# Nanobody mutations against a Bacillales FMN reductase

A phenylalanine, with its broad aromatic ring, marks a helix near the N terminus of the target, an NADPH-dependent FMN reductase from Bacillales. The binder is a 121-residue nanobody. All structures and outcomes here come from model predictions, and none from experiment.

Target sequence: MRLLGLSGSLTPRSKTYIAVEQALTFAKAYDASVATDLISLRDYKLSFCDGRDPKLYEGDTKQVIQKIENADALIVGTPVYRGSYTGALKNVFDLIPNGALEGKVVGLIATGGTYHHFLAIEHQLKPLFGFFRAHVVPGTVYAHNDHYSDKRLVDPDVIERLRRLGEDVVRLQYAIGGGLAGAEAPPIPRKALKR

Starting nanobody: QVQLVESGGGLVQAGGSLRLSCAASGFTVSNYQMAWYRQAPGKEREWVAAINYKDGTKRYADSVKGRFTISRDNAKNTVYLQMNSLKPEDTAVYYCNVLGPDSSLTIIDYWGQGTQVTVSA

Co-folded model of the target and the binder:
């Protein structure tokens, strides 16, 4: 299976990137047949979504959309900005086709400097993936600044939660095999062009 | 200190068999995922086979399924790759790899020196 990490931070060597990378490493350590890749949004020059057909984007935007479409599962991480995920990450989800995550498994990671943001960020992220009809693995991992030392994760409880997240993304993807998309949204008639 | 030593490579004719060994020291092989990779000249290193530390599940690349078998001998702290029905395209340096946390959640990622396998037509 193809497992894509997506780090929503634009800062160099971000705590978010480190946490996502760690979860991907644990997923690979659980099952070496998993092909991992990691997108750090810092490394890509994405268009702002302007409502065009997603197939019309070019360059880095096209590349990121294609990597997301080709993945079987994702681990998505974001720093907490103003109690929410980053604008850069939101823009990625505005750019991808509505069906891009359908039936896929998603693991979630948030990073920040305030412990009480944990529940707020989970409430922000889950409805987003609900729109895309994705399966979010239980147990969003929150990593606080205190869990790092010298640009490395050091807190054993956070490391164990990242291990569990990485393994559970792989397990859930194999268990559902990409075939569980849920009930389709009801059709909403659009006014037809007359004449 | 973690060390992996591969052996058992060599020259073999197409259709033949070889058994590669990976002797491990500094850790217990049953506590980690053990894997075999290979690298042909001018190509990227590719995954070949793995044995899972939790349940012993074995996985194989599509190109070797049905021909190669990974196994481990916990008493000898050694992992094997039995390679049958060898083809010229199996020619590569084969590497043993350990990756993962143990029960202490310490992540290790080590590679052996590699052993050359050459399959002649």

Numbering runs sequentially along each chain and follows no antibody scheme. Mutations are always in the binder, and each mutant is built on and compared with the running best. At first this is the starting nanobody, which the model cannot place on the target with confidence.

## The three CDR loops

The first mutant combines Y53D in CDR2 with I107S in CDR3, and it is disfavored by the calculation. Two large side chains become small and polar. Neither design has a reliable pose, so no contact accounts for the difference.

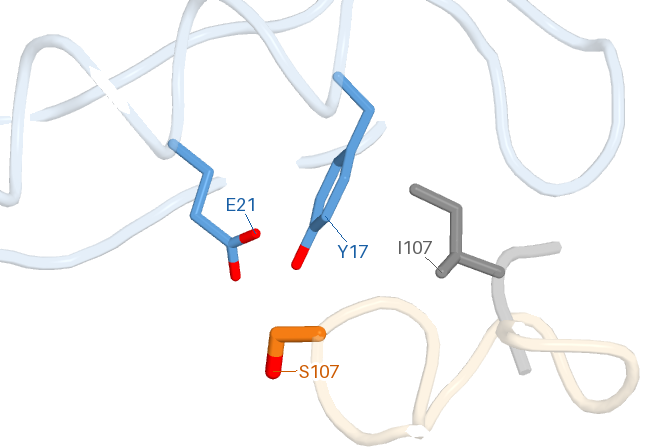
I107S near target Y17 and E21, with the old binder laid onto the new pose; in all close-ups the old side chain is gray, the new one orange and target residues blue. Throughout, dashed lines are the polar contacts of just the one model drawn; the discussion ignores those that don't recur across predictions.

The calculation disfavors the CDR3 pair L99A and G100W. These mutations trim a leucine and put the largest ring in place of a flexible glycine, but the placement remains uncertain.

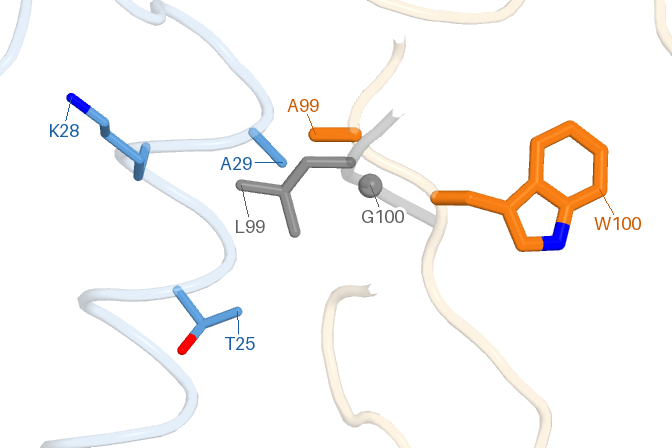
L99A and G100W with target T25, K28 and A29.

Q33Y in CDR1 with K54D in CDR2 is disfavored. Adding an aromatic ring and reversing a charge yields no dependable binding mode.

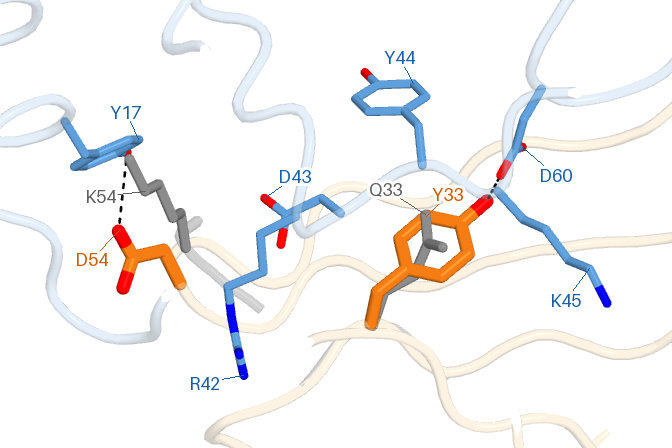
Q33Y and K54D near target Y17, R42 to K45 and D60, with the old binder laid onto the new pose.

For Q33V with Y53W, the result is again unfavorable. Position 33 loses its hydrogen-bonding amide and position 53 gains a larger ring, with no trustworthy contacts to interpret.

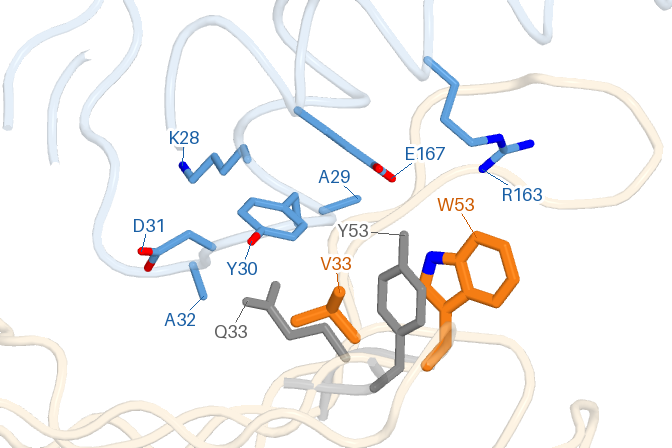
Q33V and Y53W with target K28 to A32, R163 and E167.

N52R in CDR2 with G100Q in CDR3 is disfavored as well. The longer polar side chains leave the pose unresolved, and the starting sequence remains the running best.

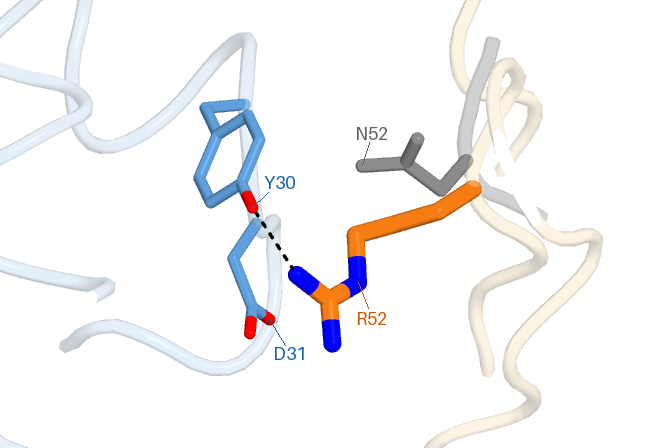
N52R with target Y30 and D31.

The single CDR3 mutation T106R is strongly favored by the calculation and becomes the running best. The nanobody now has a pose that can be interpreted, yet R106 makes no consistent contact with the target. Exchanging β-branched threonine for a long, charged side chain may alter the shape of the loop, but the contacts do not explain the gain.

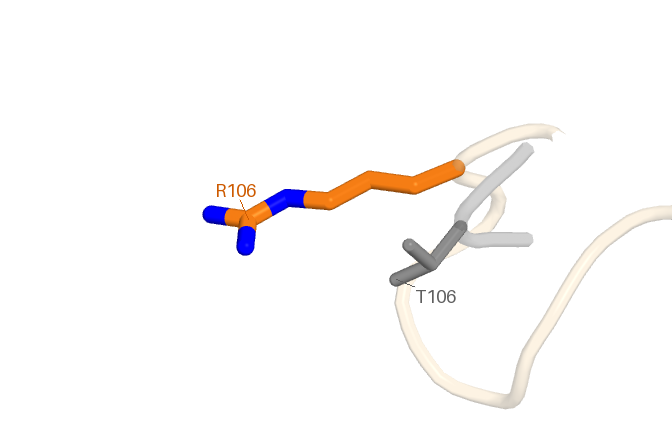
T106R, with no target residue close enough to draw.

## The CDR3 loop and the target helices

L105I is strongly disfavored. In the running best, binder L105 rests against target I159 and E160, whereas the mutant has no reliable pose. Isoleucine matches leucine in size and hydrophobicity but branches nearer the backbone, which suggests that side-chain shape matters here.

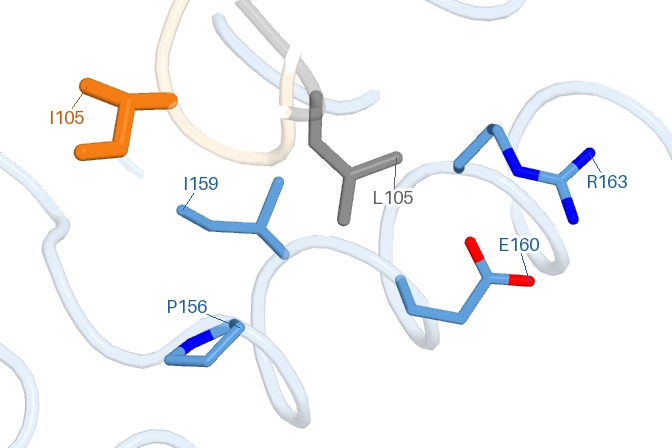
L105I with target P156, I159, E160 and R163, the mutant laid onto the earlier design's pose.

The calculation heavily disfavors L99I with G100Y. Binder L99 lies against target K28 and A29, and G100 just grazes A29; after the mutations, the model can no longer place the nanobody confidently. A tyrosine may crowd the helix, although the altered branching at 99 could also contribute.

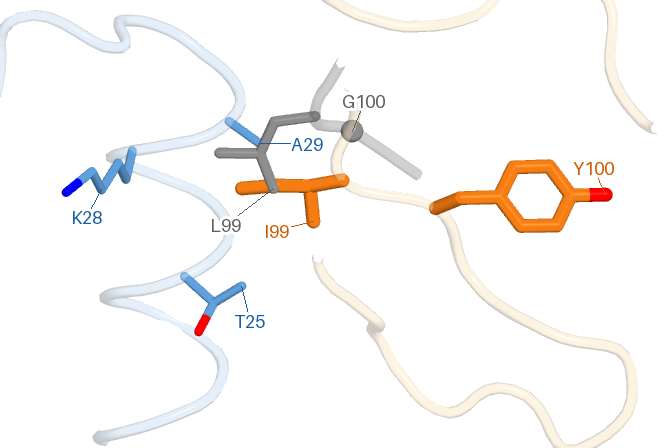
L99I and G100Y with target T25, K28 and A29.

S104H is neither favored nor disfavored to any real degree, and it is not carried forward. Neither serine nor histidine stays in touch with the target, which probably explains why the added ring matters so little.

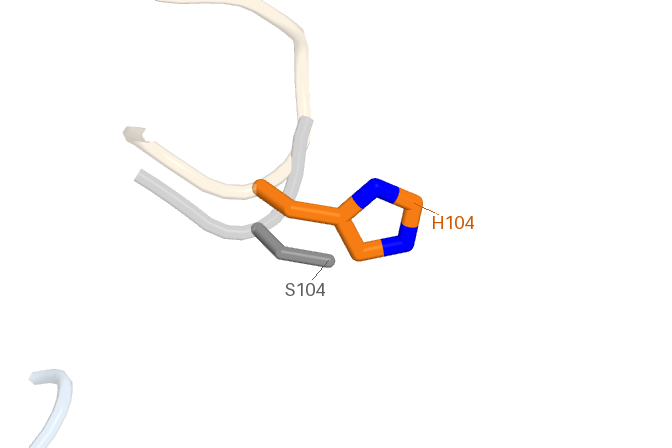
S104H, with no target residue close enough to draw.

## The binder face opposite target D31

Y53G with R59K, both in CDR2, is favored by the calculation and becomes the running best. Binder Y53 lies against target Y30 and hydrogen-bonds to E167, and glycine gives up both interactions. K59 keeps the salt bridge that R59 makes with target D31, and now nestles against that aspartate instead of S33 and Y174.

Binder N52 and K54 also leave target Y30, and K54 no longer sits near the like charge of target R163. Relief of this repulsion, or a better fit of lysine at D31, may outweigh the lost contacts. The two mutations cannot be credited separately.

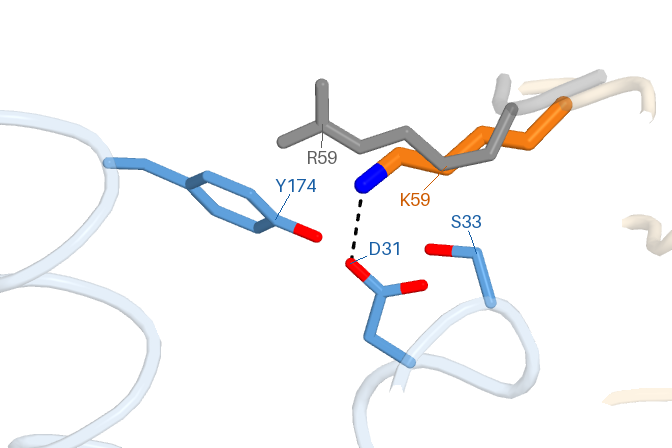
R59K with target D31, S33 and Y174.

K59H with the CDR3 mutation P101A is disfavored by a wide margin. Histidine, shorter than lysine and mostly uncharged, loses the salt bridge and only brushes target D31 and S33. Alanine scarcely reaches target F26, against which P101 sits. Binder Q33 also loses its contact with D31 and its hydrogen bond to the A32 backbone. Two parts of the interface thin out together, and either could drive the result.

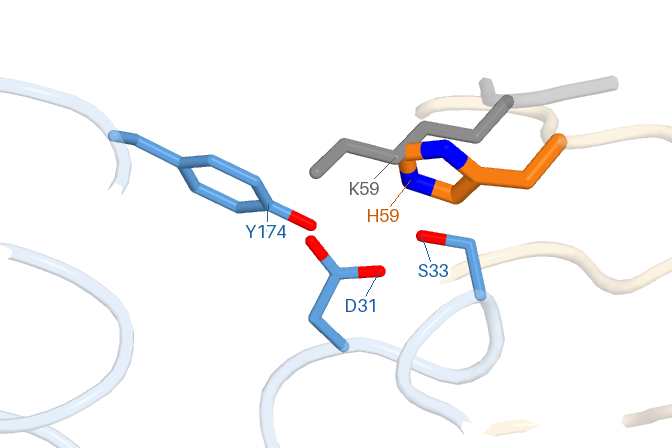
K59H with target D31, S33 and Y174.

The calculation strongly disfavors Q33F with L99Y. In the running best, binder Q33 hydrogen-bonds to the backbone of target K28, A29 and A32 and lies against D31 and A32, while L99 covers K28 and A29. The mutant has no dependable pose. Phenylalanine cannot supply those hydrogen bonds, and two neighboring rings may be too bulky for the end of the helix.

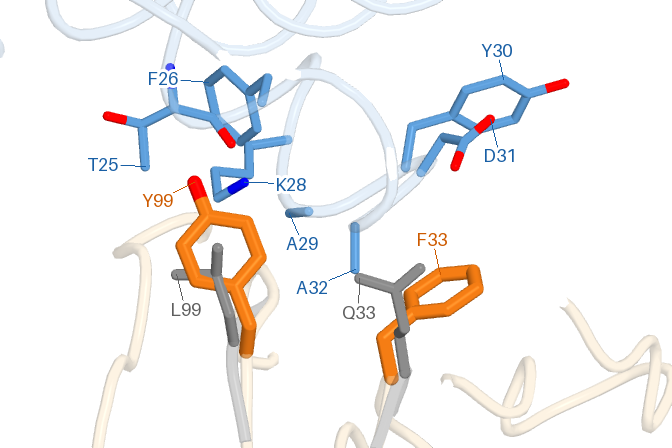
Q33F and L99Y with target T25, F26 and K28 to A32, the mutant laid onto the earlier design's pose.

## The surface around target F26

A50S in CDR2 with P101I in CDR3 is favored, and both mutations join the running best. Serine, like alanine, only skims target A32. Isoleucine retains proline's contact with target F26 and extends to R163, whose side chain has a nonpolar stem suited to such packing. Position 101 thus spans two target helices. This is a plausible source of the gain, though neither mutation is tested alone.

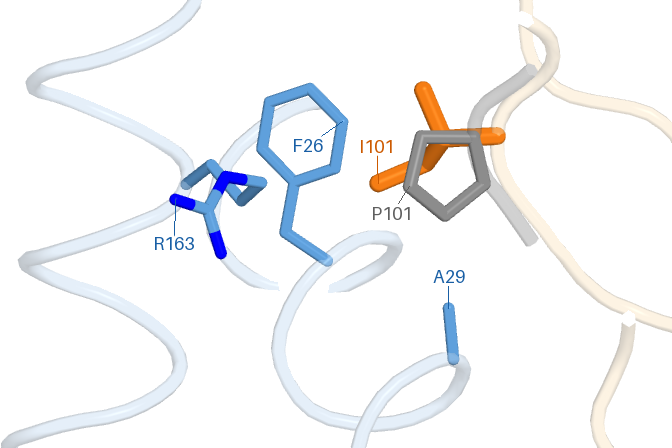
P101I with target F26, A29 and R163.

L99G with I107H is strongly disfavored by the calculation. Glycine leaves target K28 and barely meets A29. Binder I107 lies across target T25 and F26, whereas the more polar histidine keeps only T25. Binder Q33 also loses its hydrogen bond to the K28 backbone. The likely cost is reduced hydrophobic cover along the helix, in unknown shares between the two positions.

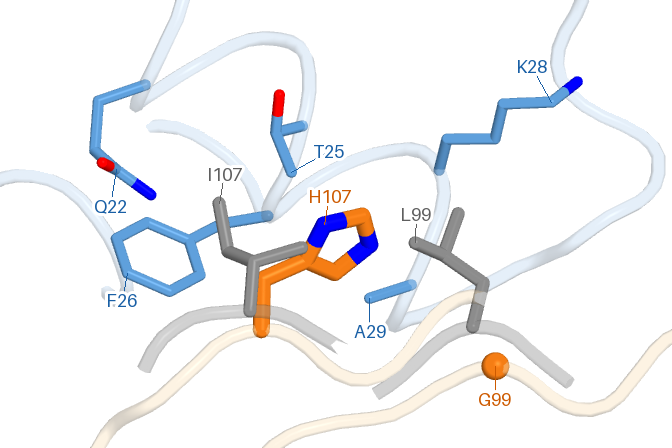
I107H and L99G with target Q22, T25, F26, K28 and A29.

For L99I with I107A, the calculation is sharply unfavorable. I99 keeps target K28 and A29 and adds T25, but A107 loses F26 and hardly reaches T25. Elsewhere, binder Q33 loses its hydrogen bond to the A32 backbone, I101 leaves target R163, and binder R106 approaches the like charge of target R152. These changes suggest a small shift of the whole nanobody.

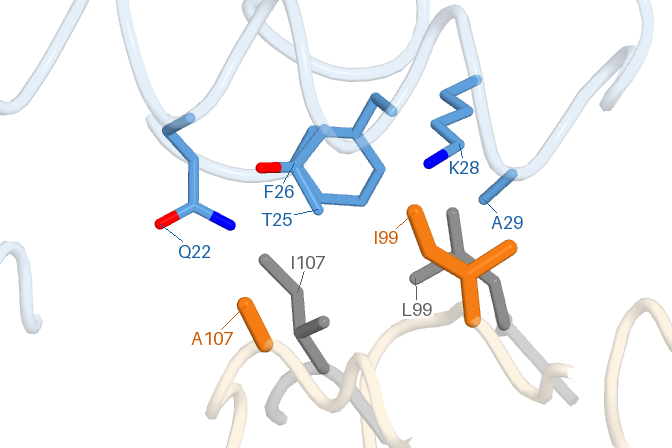
L99I and I107A with target Q22, T25, F26, K28 and A29.

I107A alone is strongly disfavored. The methyl group again makes only a glancing contact with target T25 and none with F26. Shortening this side chain is therefore enough for a large penalty, probably through lost packing, and the preceding result need not be blamed on L99I.

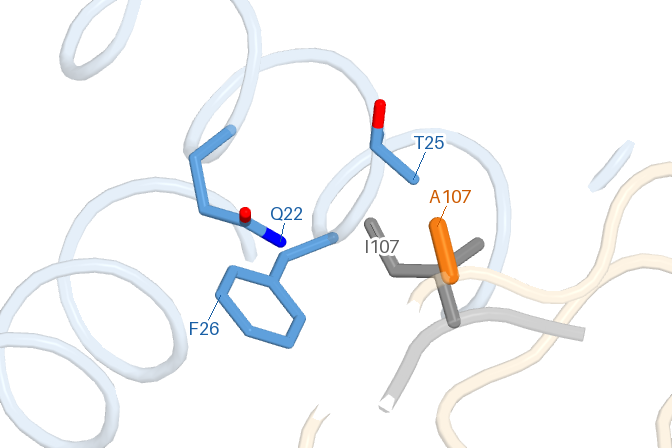
I107A with target Q22, T25 and F26.

## The interface as a whole

The best design overall carries A50S, Y53G, R59K, P101I and T106R. The calculation favors it strongly over the starting nanobody, and its predicted interface is moderately confident.

Final nanobody: QVQLVESGGGLVQAGGSLRLSCAASGFTVSNYQMAWYRQAPGKEREWVASINGKDGTKKYADSVKGRFTISRDNAKNTVYLQMNSLKPEDTAVYYCNVLGIDSSLRIIDYWGQGTQVTVSA

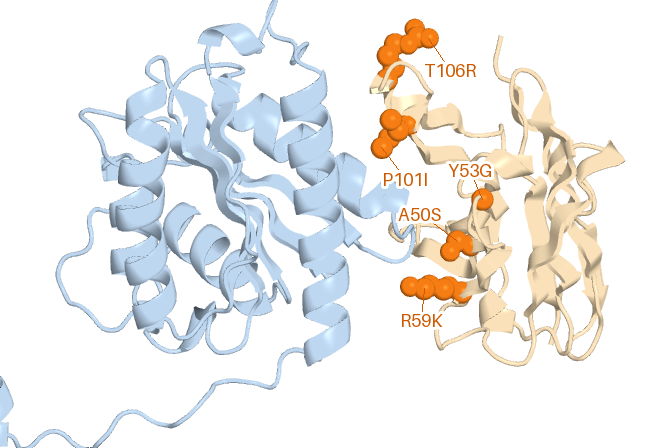
The whole final complex, with the target pale blue, the binder pale orange and side chains that differ from the start as orange spheres.

The predictions favor a row of sizable aliphatic CDR3 side chains along the target helices. Binder L99 covers target K28 and A29, I107 covers T25 and F26, I101 links F26 to R163, and L105 meets P156 and I159. The evidence is most direct for leucine at 105 and isoleucine at 107, where single mutations carry large penalties. Positions 99 and 101 are varied only in pairs.

At the adjoining target loop, the predictions favor mainly polar partners: an amide at binder position 33 for the backbone of K28, A29 and A32, and a long, positively charged side chain at 59 for D31. Framework W47 lies against target A32 and S33 but is untested. Arginine is favored over threonine at binder position 106 despite having no lasting contact, while the Y53 contacts with target Y30 and E167 appear dispensable alongside K59.

The predictions argue against β-branching at binder position 105 and against small or polar residues at 107. With less certainty, because the mutations come in pairs, they also argue against shrinking L99, placing aromatic rings at 33, 99 or 100, and giving up the salt bridge to target D31.